# Side-chain substitutions in a minibinder for a Sel1 repeat family protein

The target is a Sel1 repeat family protein, possibly a single domain of it: MEREQFENSASQDLEQQLLNVLNFVTAPINSDAQLPEDNDPQAALKKGLYYLKEQAYPLAAKWFRMAAMSGNNKAQFYLGLLFVKGQGVPQSPFHAMAWLVLAQSQGMEAADAMIEQLKPHLSTKRIKDAHCYAATLYEQIHQLSFIKS

The starting minibinder: MTERERKERMLRFQQRMARGFEEQLAAMGPDADEEERIMAELLLSIYRDFIPQPRRELRELAA

Here is the predicted structure of the unmutated complex.
């Protein structure tokens, strides 16, 4: 598990650092805001909020996505909002709708107004596709829970 | 309802929401929950400049 799988020369690999920034992958080396000791979803949410306050939007989106994929409905809401503004991620009403619908389905009632504001900017087909995407995300998030039992 | 009427209603709603969050932030004291402040600030910024697509479309129509 923590055997040093990549060689020490890989830590100097600029290509890996670039991929980490671009792909919402695990903690990039460039920030001393690597604060949490554990990987729980609440810690990832707090990292996302820290980077959002610092206007480090790609890092904020990365940590919100990590918390969102762990089932945190606030993080799903924040990630949806970032897609609305195109902060840290490309602006996409479609992806925003998917994450907001997912957050709403898991009890984040704050998503209601934003969902209604987005509907006029998506065709009926795109709205249906966004709901399907949200269902796919839901299955991914909760399949690990079923496997663990 | 026409497309113009829909856009006008949407813009009015956005303005009302922005005003609401401005008032919420103004009412928050130094003891207010930081997470609530961050969320209100993000939502305010979104409602002030909501959806560049309508702005682009209105600008393109005016051109």
């Amino acid at each position: 598990m923590e055997r040093e799988q990549f060689e020490n020369s890989a830590s100097q690999d600029l290509e890996q650092q670039l991929l980490n920034v671009l792909n919402f992958v695990t903690a990039p080396i460039n920030s001393d805001a690597q604060l949490p000791e554990d990987n729980d979803p609440q810690a990832a949410l707090k990292k996302g909020l820290y980077y959002l306050k610092e206007q480090a939007y790609p890092l904020a989106a990365k940590w919100f996505r990590m918390a969102a994929m762990s089932g945190n409905n606030k993080a799903q809401f924040y990630l949806g909002l970032l897609f609305v503004k195109g902060q840290g991620v490309p602006q996409s009403p479609f992806h925003a709708m998917a994450w907001l619908v997912l957050a709403q389905s898991q009890g984040m009632e704050a998503a209601d107004a934003m969902i209604e504001q987005l509907k006029p900017h998506l065709s009926t087909k795109r709205i249906k596709d966004a709901h399907c995407y949200a269902a796919t995300l839901y299955e991914q998030i909760h399949q690990l829970s079923f496997i663990k039992s | 309802m026409t497309e113009r009427e829909r856009k006008e209603r949407m813009l009015r709603f956005q303005q009302r929401m922005a005003r609401g969050f401005e008032e919420q932030l103004a009412a928050m004291g130094p003891d207010a929950d930081e997470e609530e402040r961050i969320m209100a600030e993000l939502l305010l910024s979104i409602y002030r400049d909501f959806i560049p697509q309508p702005r682009r479309e209105l600008r393109e129509l005016a051109a």

All structures here are computed, and every verdict on binding comes from calculation rather than experiment.

## 1. What does I46V do in the binder's second helix?

It is predicted to improve binding. Isoleucine packs against target L81, V84, K85 and M114, and valine, one carbon shorter, keeps all but V84. The pose shifts, binder M39 leaves target F77, and a backbone hydrogen bond links binder S45 to target K85. The smaller side chain may let the helix settle differently. This variant becomes the best design so far.

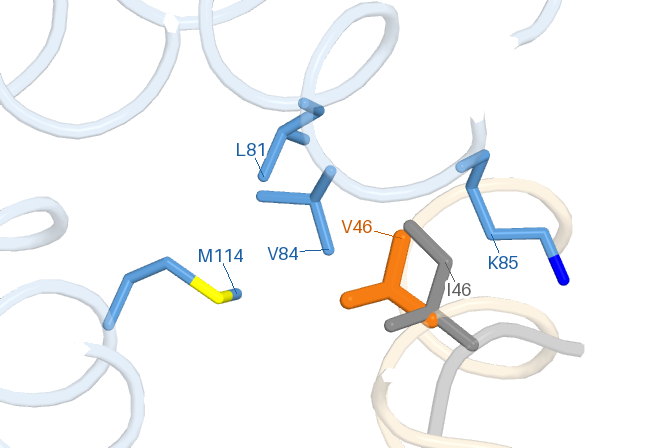
I46V beside target L81, V84, K85 and M114, with the old binder overlaid on the new pose, the old side chain gray, the new one orange and target residues blue. In every panel, a dashed line is a polar contact in that particular model; some don't hold up in repeat predictions, and the text doesn't count them.

## 2. How does M39F fare in helix 2?

The model rates it less likely to bind. Methionine touches target F24 and Y78, whereas phenylalanine meets F77, Y78 and M108 in a shifted pose. An aromatic ring seems well matched to these neighbours, so the contacts do not readily explain the decline. M39 stays.

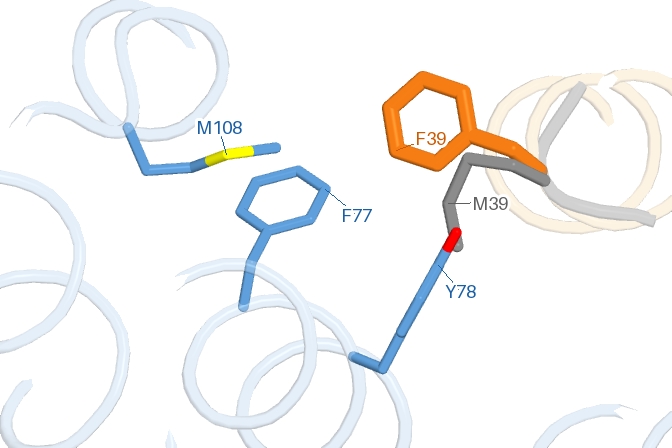
M39F near target F77, Y78 and M108, with the old binder overlaid on the new pose.

## 3. What happens when helix 2 takes E36K, L43M and V46M?

The combination is predicted to be strongly deleterious. Beforehand, binder E36 touches target T26, binder L43 lies on F77 and L81, and binder V46 on L81, K85 and M114. Afterward, the model cannot place the binder reliably. The charge reversal or either flexible methionine could be responsible, and all are dropped.

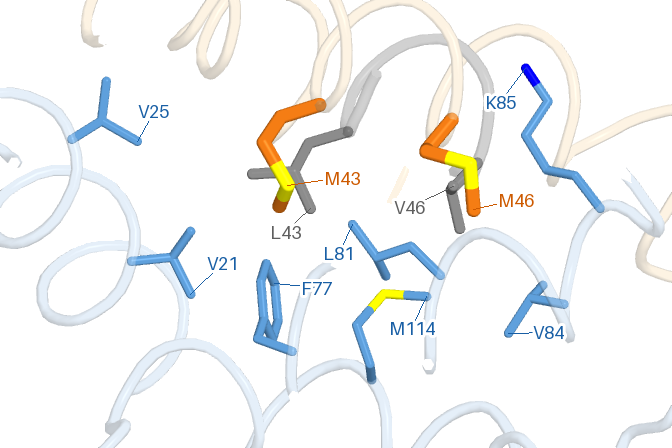
V46M and L43M with target F77, L81, V84, K85 and M114.

## 4. What is the effect of L42Y in helix 2?

It is inferior by the score. Leucine touches only target L81, while tyrosine also reaches L52, L82 and K85 and hydrogen-bonds to Q87. Binder D49 gains a salt bridge with target K85, but binder F50 and I51 lose target L118 and H121, respectively. Those losses may outweigh the local gains. L42 is retained.

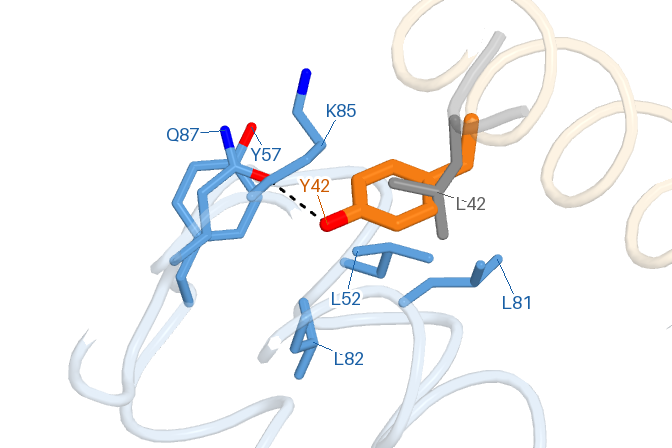
L42Y among target L52, L81, L82, K85 and Q87.

## 5. How does the model judge D49E in helix 2?

It predicts that the substitution impairs binding. Aspartate only grazes target K85. The longer glutamate hydrogen-bonds to target Q91 instead, and binder I51 loses target H121. In this setting, the extra reach seems not to help the acid pair with the lysine. D49 remains.

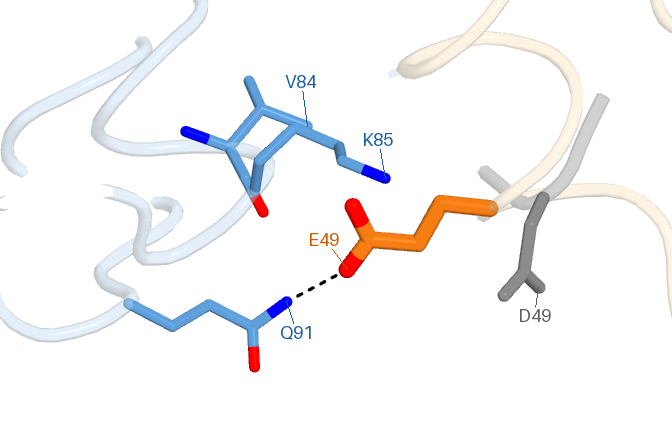
D49E with target V84, K85 and Q91.

## 6. What does F21E do in helix 1?

The predicted effect is deleterious. Phenylalanine rests on target V21, L22 and V25, and with glutamate the binder's placement becomes uncertain. A charged group is probably a poor partner for this nonpolar patch, so F21 is kept.

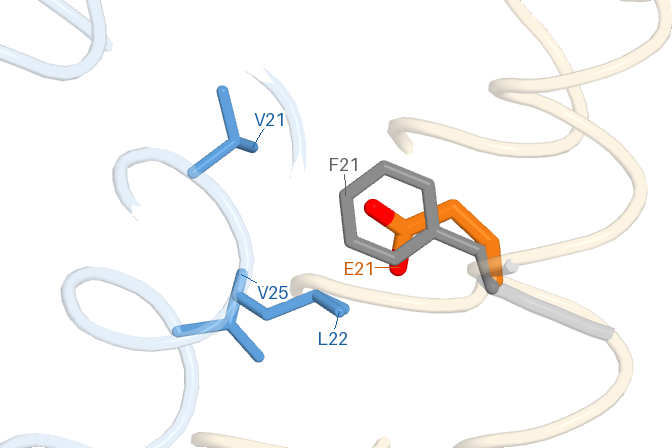
F21E near target V21, L22 and V25, with the variant overlaid on the earlier pose.

## 7. How do M17L, E35L and M39L fare together?

By the model, this variant is far less likely to bind. Binder M17, in helix 1, had touched target L18 and V21. In helix 2, E35 had touched target I29 and L49, and M39 target F24 and Y78. No dependable pose remains, although leucine is nonpolar like most of these partners. The culprit cannot be singled out, and none is kept.

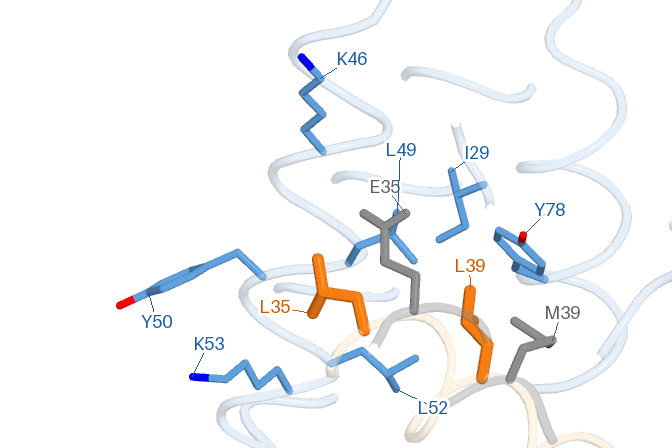
M39L and E35L with target I29, L49, L52, K53 and Y78.

## 8. What follows from Q24P in helix 1?

Predicted binding is severely impaired. Glutamine merely brushes target L22, V25 and T26, yet the proline variant has no trustworthy pose. Proline lacks the backbone NH that a helix uses for hydrogen bonding, so the cost probably lies in the binder's own shape. Q24 stays.

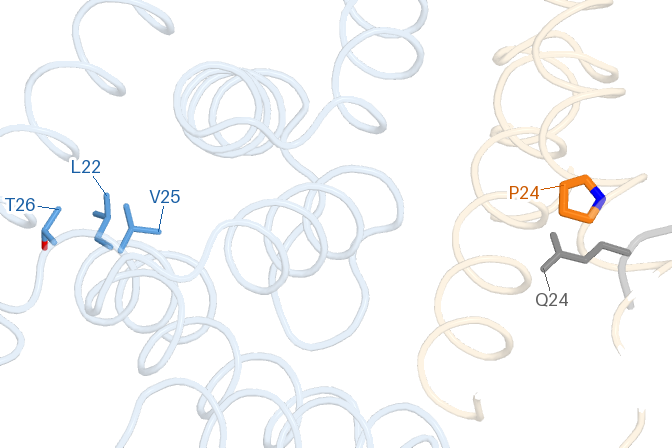
Q24P beside target L22, V25 and T26.

## 9. What do F13Y, M39F and L42Y do as a set?

The set is superior by the score and becomes the best design so far. In helix 1, Y13 keeps target A113 but gives up L14 and Q117. In helix 2, F39 trades target F24 for F77 and M108 while keeping Y78. Y42 extends from target L81 to L52, Y78, L82 and K85, and hydrogen-bonds to Q87.

The pose shifts. Binder I38 moves from target L52 to L49, binder Y47 reaches target Q117, and binder D49 forms a salt bridge with target K85. The binder's S45 and I51 lose their links to target K85 and H121. M39F and L42Y each scored lower alone, so the rings may fit best together, though F13Y could also contribute.

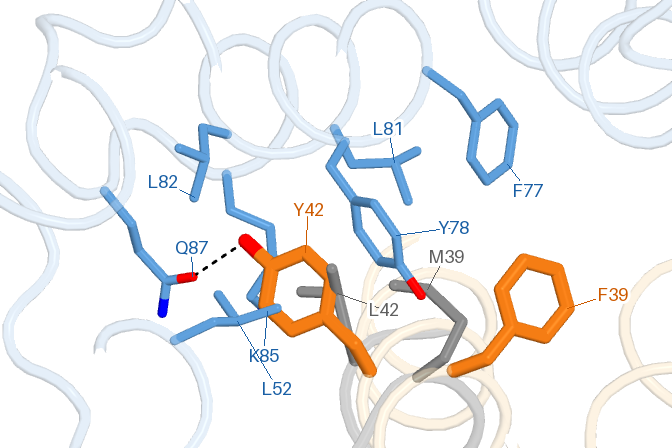
L42Y and M39F with target L52, F77, Y78, L81, L82, K85 and Q87.

## 10. How does F39V affect helix 2's contacts and the score?

It is predicted to impair binding. Of the ring's partners, target F77, Y78 and M108, valine retains only Y78. As the pose shifts, binder S45 regains its backbone hydrogen bond with target K85, but binder E35 loses its salt bridge to K74, and binder I38 and Y42 lose target L49 and Y78. Valine appears too short for this arrangement, and F39 remains.

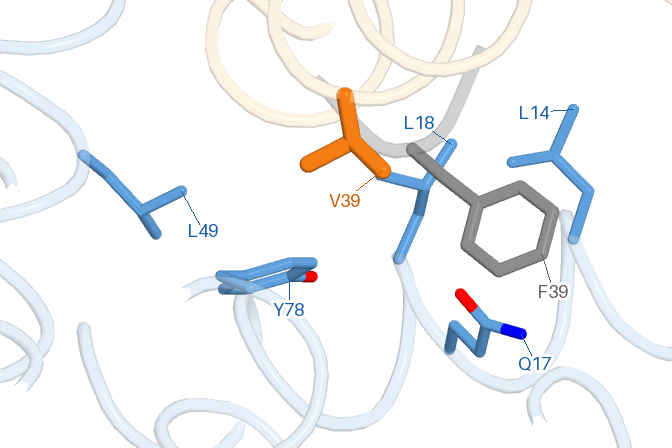
F39V with target L14, Q17, L18, L49 and Y78, the old binder overlaid on the new pose.

## 11. What does Y47F do in helix 2?

The variant is far inferior by the score. Tyrosine lies against target M114 and Q117, and removing just its hydroxyl leaves the model unsure where the binder sits. No hydrogen bond to the target is seen for that hydroxyl, so the contacts leave the size of the drop unexplained. Y47 is kept.

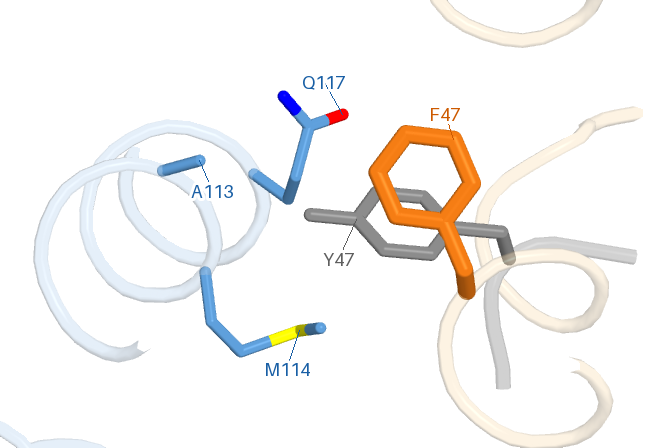
Y47F near target A113, M114 and Q117, with the variant overlaid on the earlier pose.

## 12. What is the outcome of L43N in helix 2?

It is predicted to be beneficial. Asparagine touches target F77, just as leucine does. Binder M17 gains target A113 and binder F39 gains A110, while the salt bridge from binder E35 to target K74 disappears. The polar residue may allow its neighbours to fit more closely. N43 joins the best design so far.

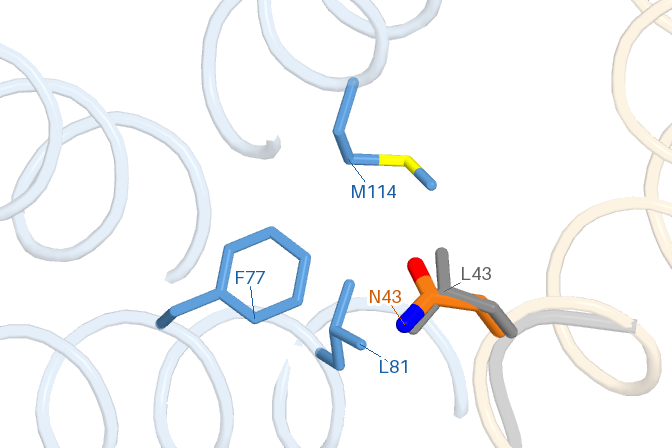
L43N with target F77, L81 and M114.

## 13. How does D49E fare in the current helix 2?

This time it is predicted to be neutral. Aspartate packs against target K85 and forms a salt bridge with it, while glutamate holds no lasting contact. That the score barely moves suggests the bridge is not decisive here. D49 stays.

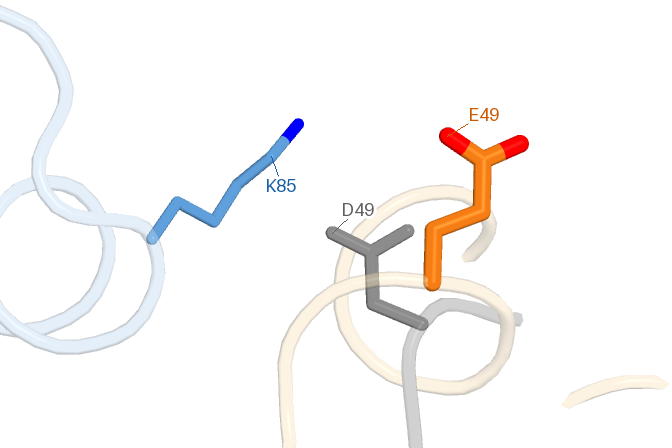
D49E beside target K85.

## 14. What happens with E35D, V46N and D49Q, all in helix 2?

The design becomes much less likely to bind, by the model, and has no reliable pose. Previously, binder E35 touched target L49, V46 sat against target L81, K85 and M114, and D49 paired with target K85. A polar amide at the largely nonpolar site of V46 is a plausible cause, but the shortened acid and the lost charge are not ruled out. All are discarded.

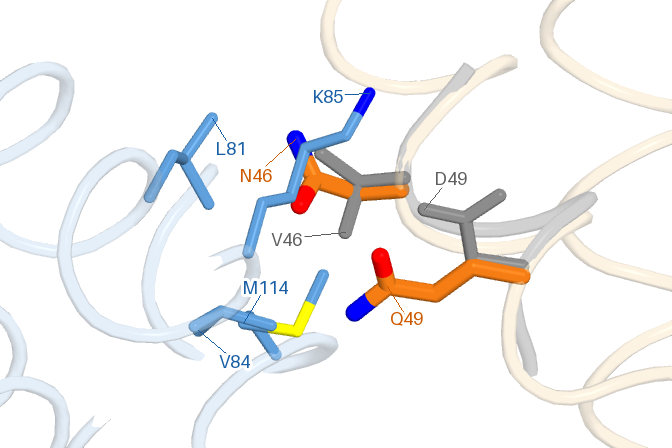
V46N and D49Q with target L81, V84, K85 and M114.

## 15. What do D49E and P52A do together in helix 2?

The pair is predicted to improve binding and is carried forward. Glutamate now preserves the salt bridge to target K85, though binder M17 loses target A113. Neither proline nor alanine at binder position 52 touches the target consistently. Since D49E alone was neutral on the same design, P52A makes the difference, perhaps by steadying the helix around the glutamate.

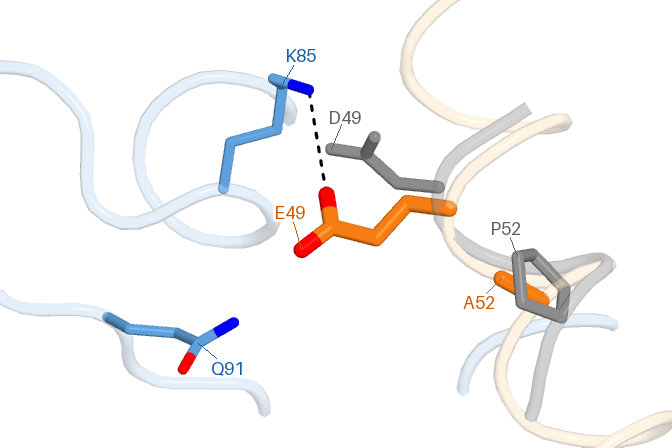
D49E and P52A with target K85 and Q91.

## 16. How does helix 2 respond to F39Y, N43K and F50G?

The prediction is strongly deleterious, and the binder's position is unresolved. F39 had packed on target F77, Y78, M108 and A110, with a backbone hydrogen bond to Y78. N43 had touched target F77, and F50 had covered target V84, M114 and Q117. Glycine removes a whole ring and tends to loosen helices, but the added hydroxyl or charge may also matter. None is adopted.

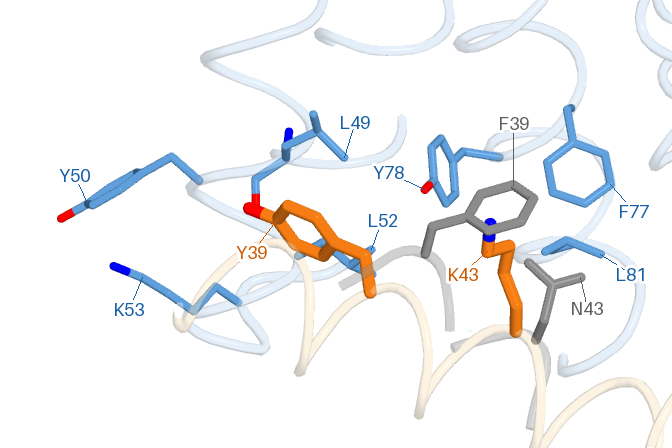
F39Y and N43K with target L49, L52, F77, Y78 and L81.

## 17. What is the combined effect of Q14H, I38W and E49M?

Together they are predicted to impair binding greatly. In helix 1, Q14 had hydrogen-bonded to target Q117. In helix 2, I38 had packed on target L49 and K53, and E49 had paired with target K85. The variant yields no credible pose. Tryptophan may crowd its site and methionine cannot form a salt bridge, but the causes are not separable. The best design so far stands.

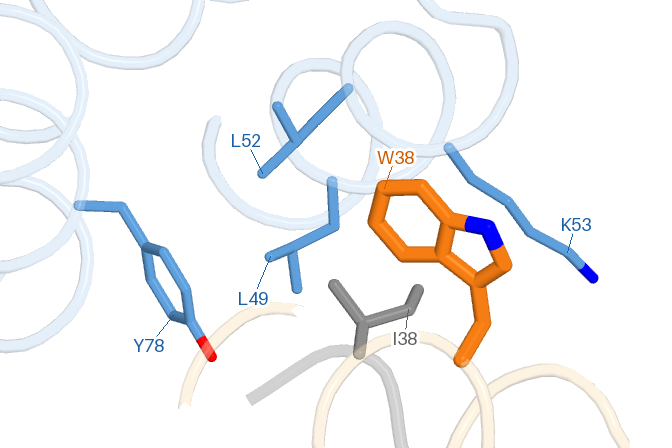
I38W beside target L49, L52, K53 and Y78.

## 18. How do I38Y and V46S fare in helix 2?

They are far inferior by the score. Binder I38 had rested on target L49 and K53, and binder V46 on target L81, K85 and M114, but the variant cannot be placed with confidence. As in steps 14 and 17, a polar residue at 46 or a bulky ring at 38 accompanies a large drop, though neither is tested alone. Both are dropped.

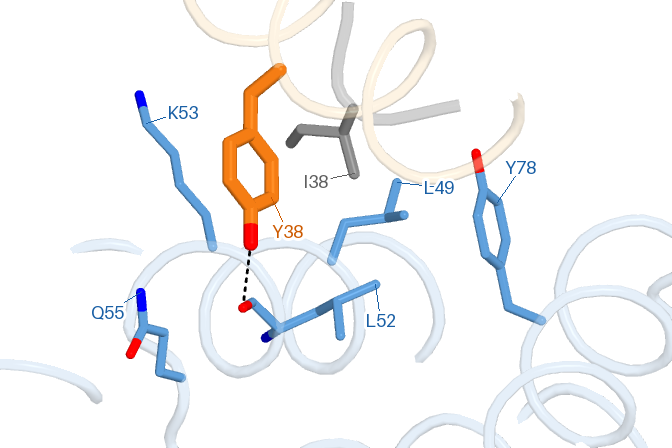
I38Y with target L49, L52, K53, Q55 and Y78.

## 19. What does P54I do in helix 2?

The model finds the variant more likely to bind, and it is kept. Neither residue makes a persistent target contact. Binder F39 stops packing on target Y78, and binder Y47 on target Q117, so the contacts do not explain the gain. Replacing proline may instead benefit the helix itself.

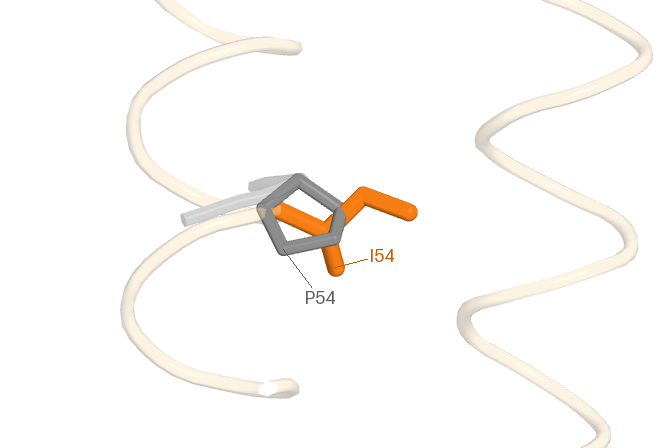
P54I, with no target residue close enough to be drawn.

## The overall best design

The design from step 19 carries F13Y, M39F, L42Y, L43N, I46V, D49E, P52A and P54I. It is far superior to the start by the score, and its interface is predicted with confidence.

Its sequence: MTERERKERMLRYQQRMARGFEEQLAAMGPDADEEERIFAEYNLSVYREFIAQIRRELRELAA

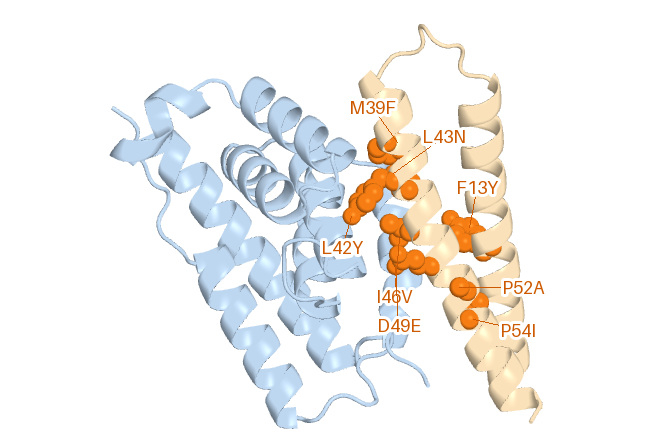
The whole final complex, with the target pale blue, the binder pale orange and the side chains that differ from the start as orange spheres.

## What this target wants from a binder

The predictions favor a largely nonpolar face on helix 2. Binder F39 lies on target F77, M108 and A110, and binder Y42 spans target L52, Y78, L81, L82 and K85 while hydrogen-bonding to Q87. These rings are favored as a set with Y13, although neither helps alone. Binder position 46 suits a compact valine against target L81, K85 and M114. Binder I38 covers target L49, Y47 meets target M114, and F50 rests on target V84, M114 and Q117.

Polar contacts surround this face. Binder E34 pairs with target K53, binder S45 and E49 engage target K85, and asparagine is preferred to leucine at binder position 43. In helix 1, M10, Y13 and Q14 gather around target Q117. Away from the interface, the model favors replacing the binder's prolines at 52 (alongside E49) and 54.

The predictions argue against proline at binder position 24, glutamate at 21, valine at 39 and loss of the hydroxyl at 47. Bulky rings at 38, polar or long side chains at 46 and glycine at 50 also look unfavorable, though that evidence comes only from combined substitutions.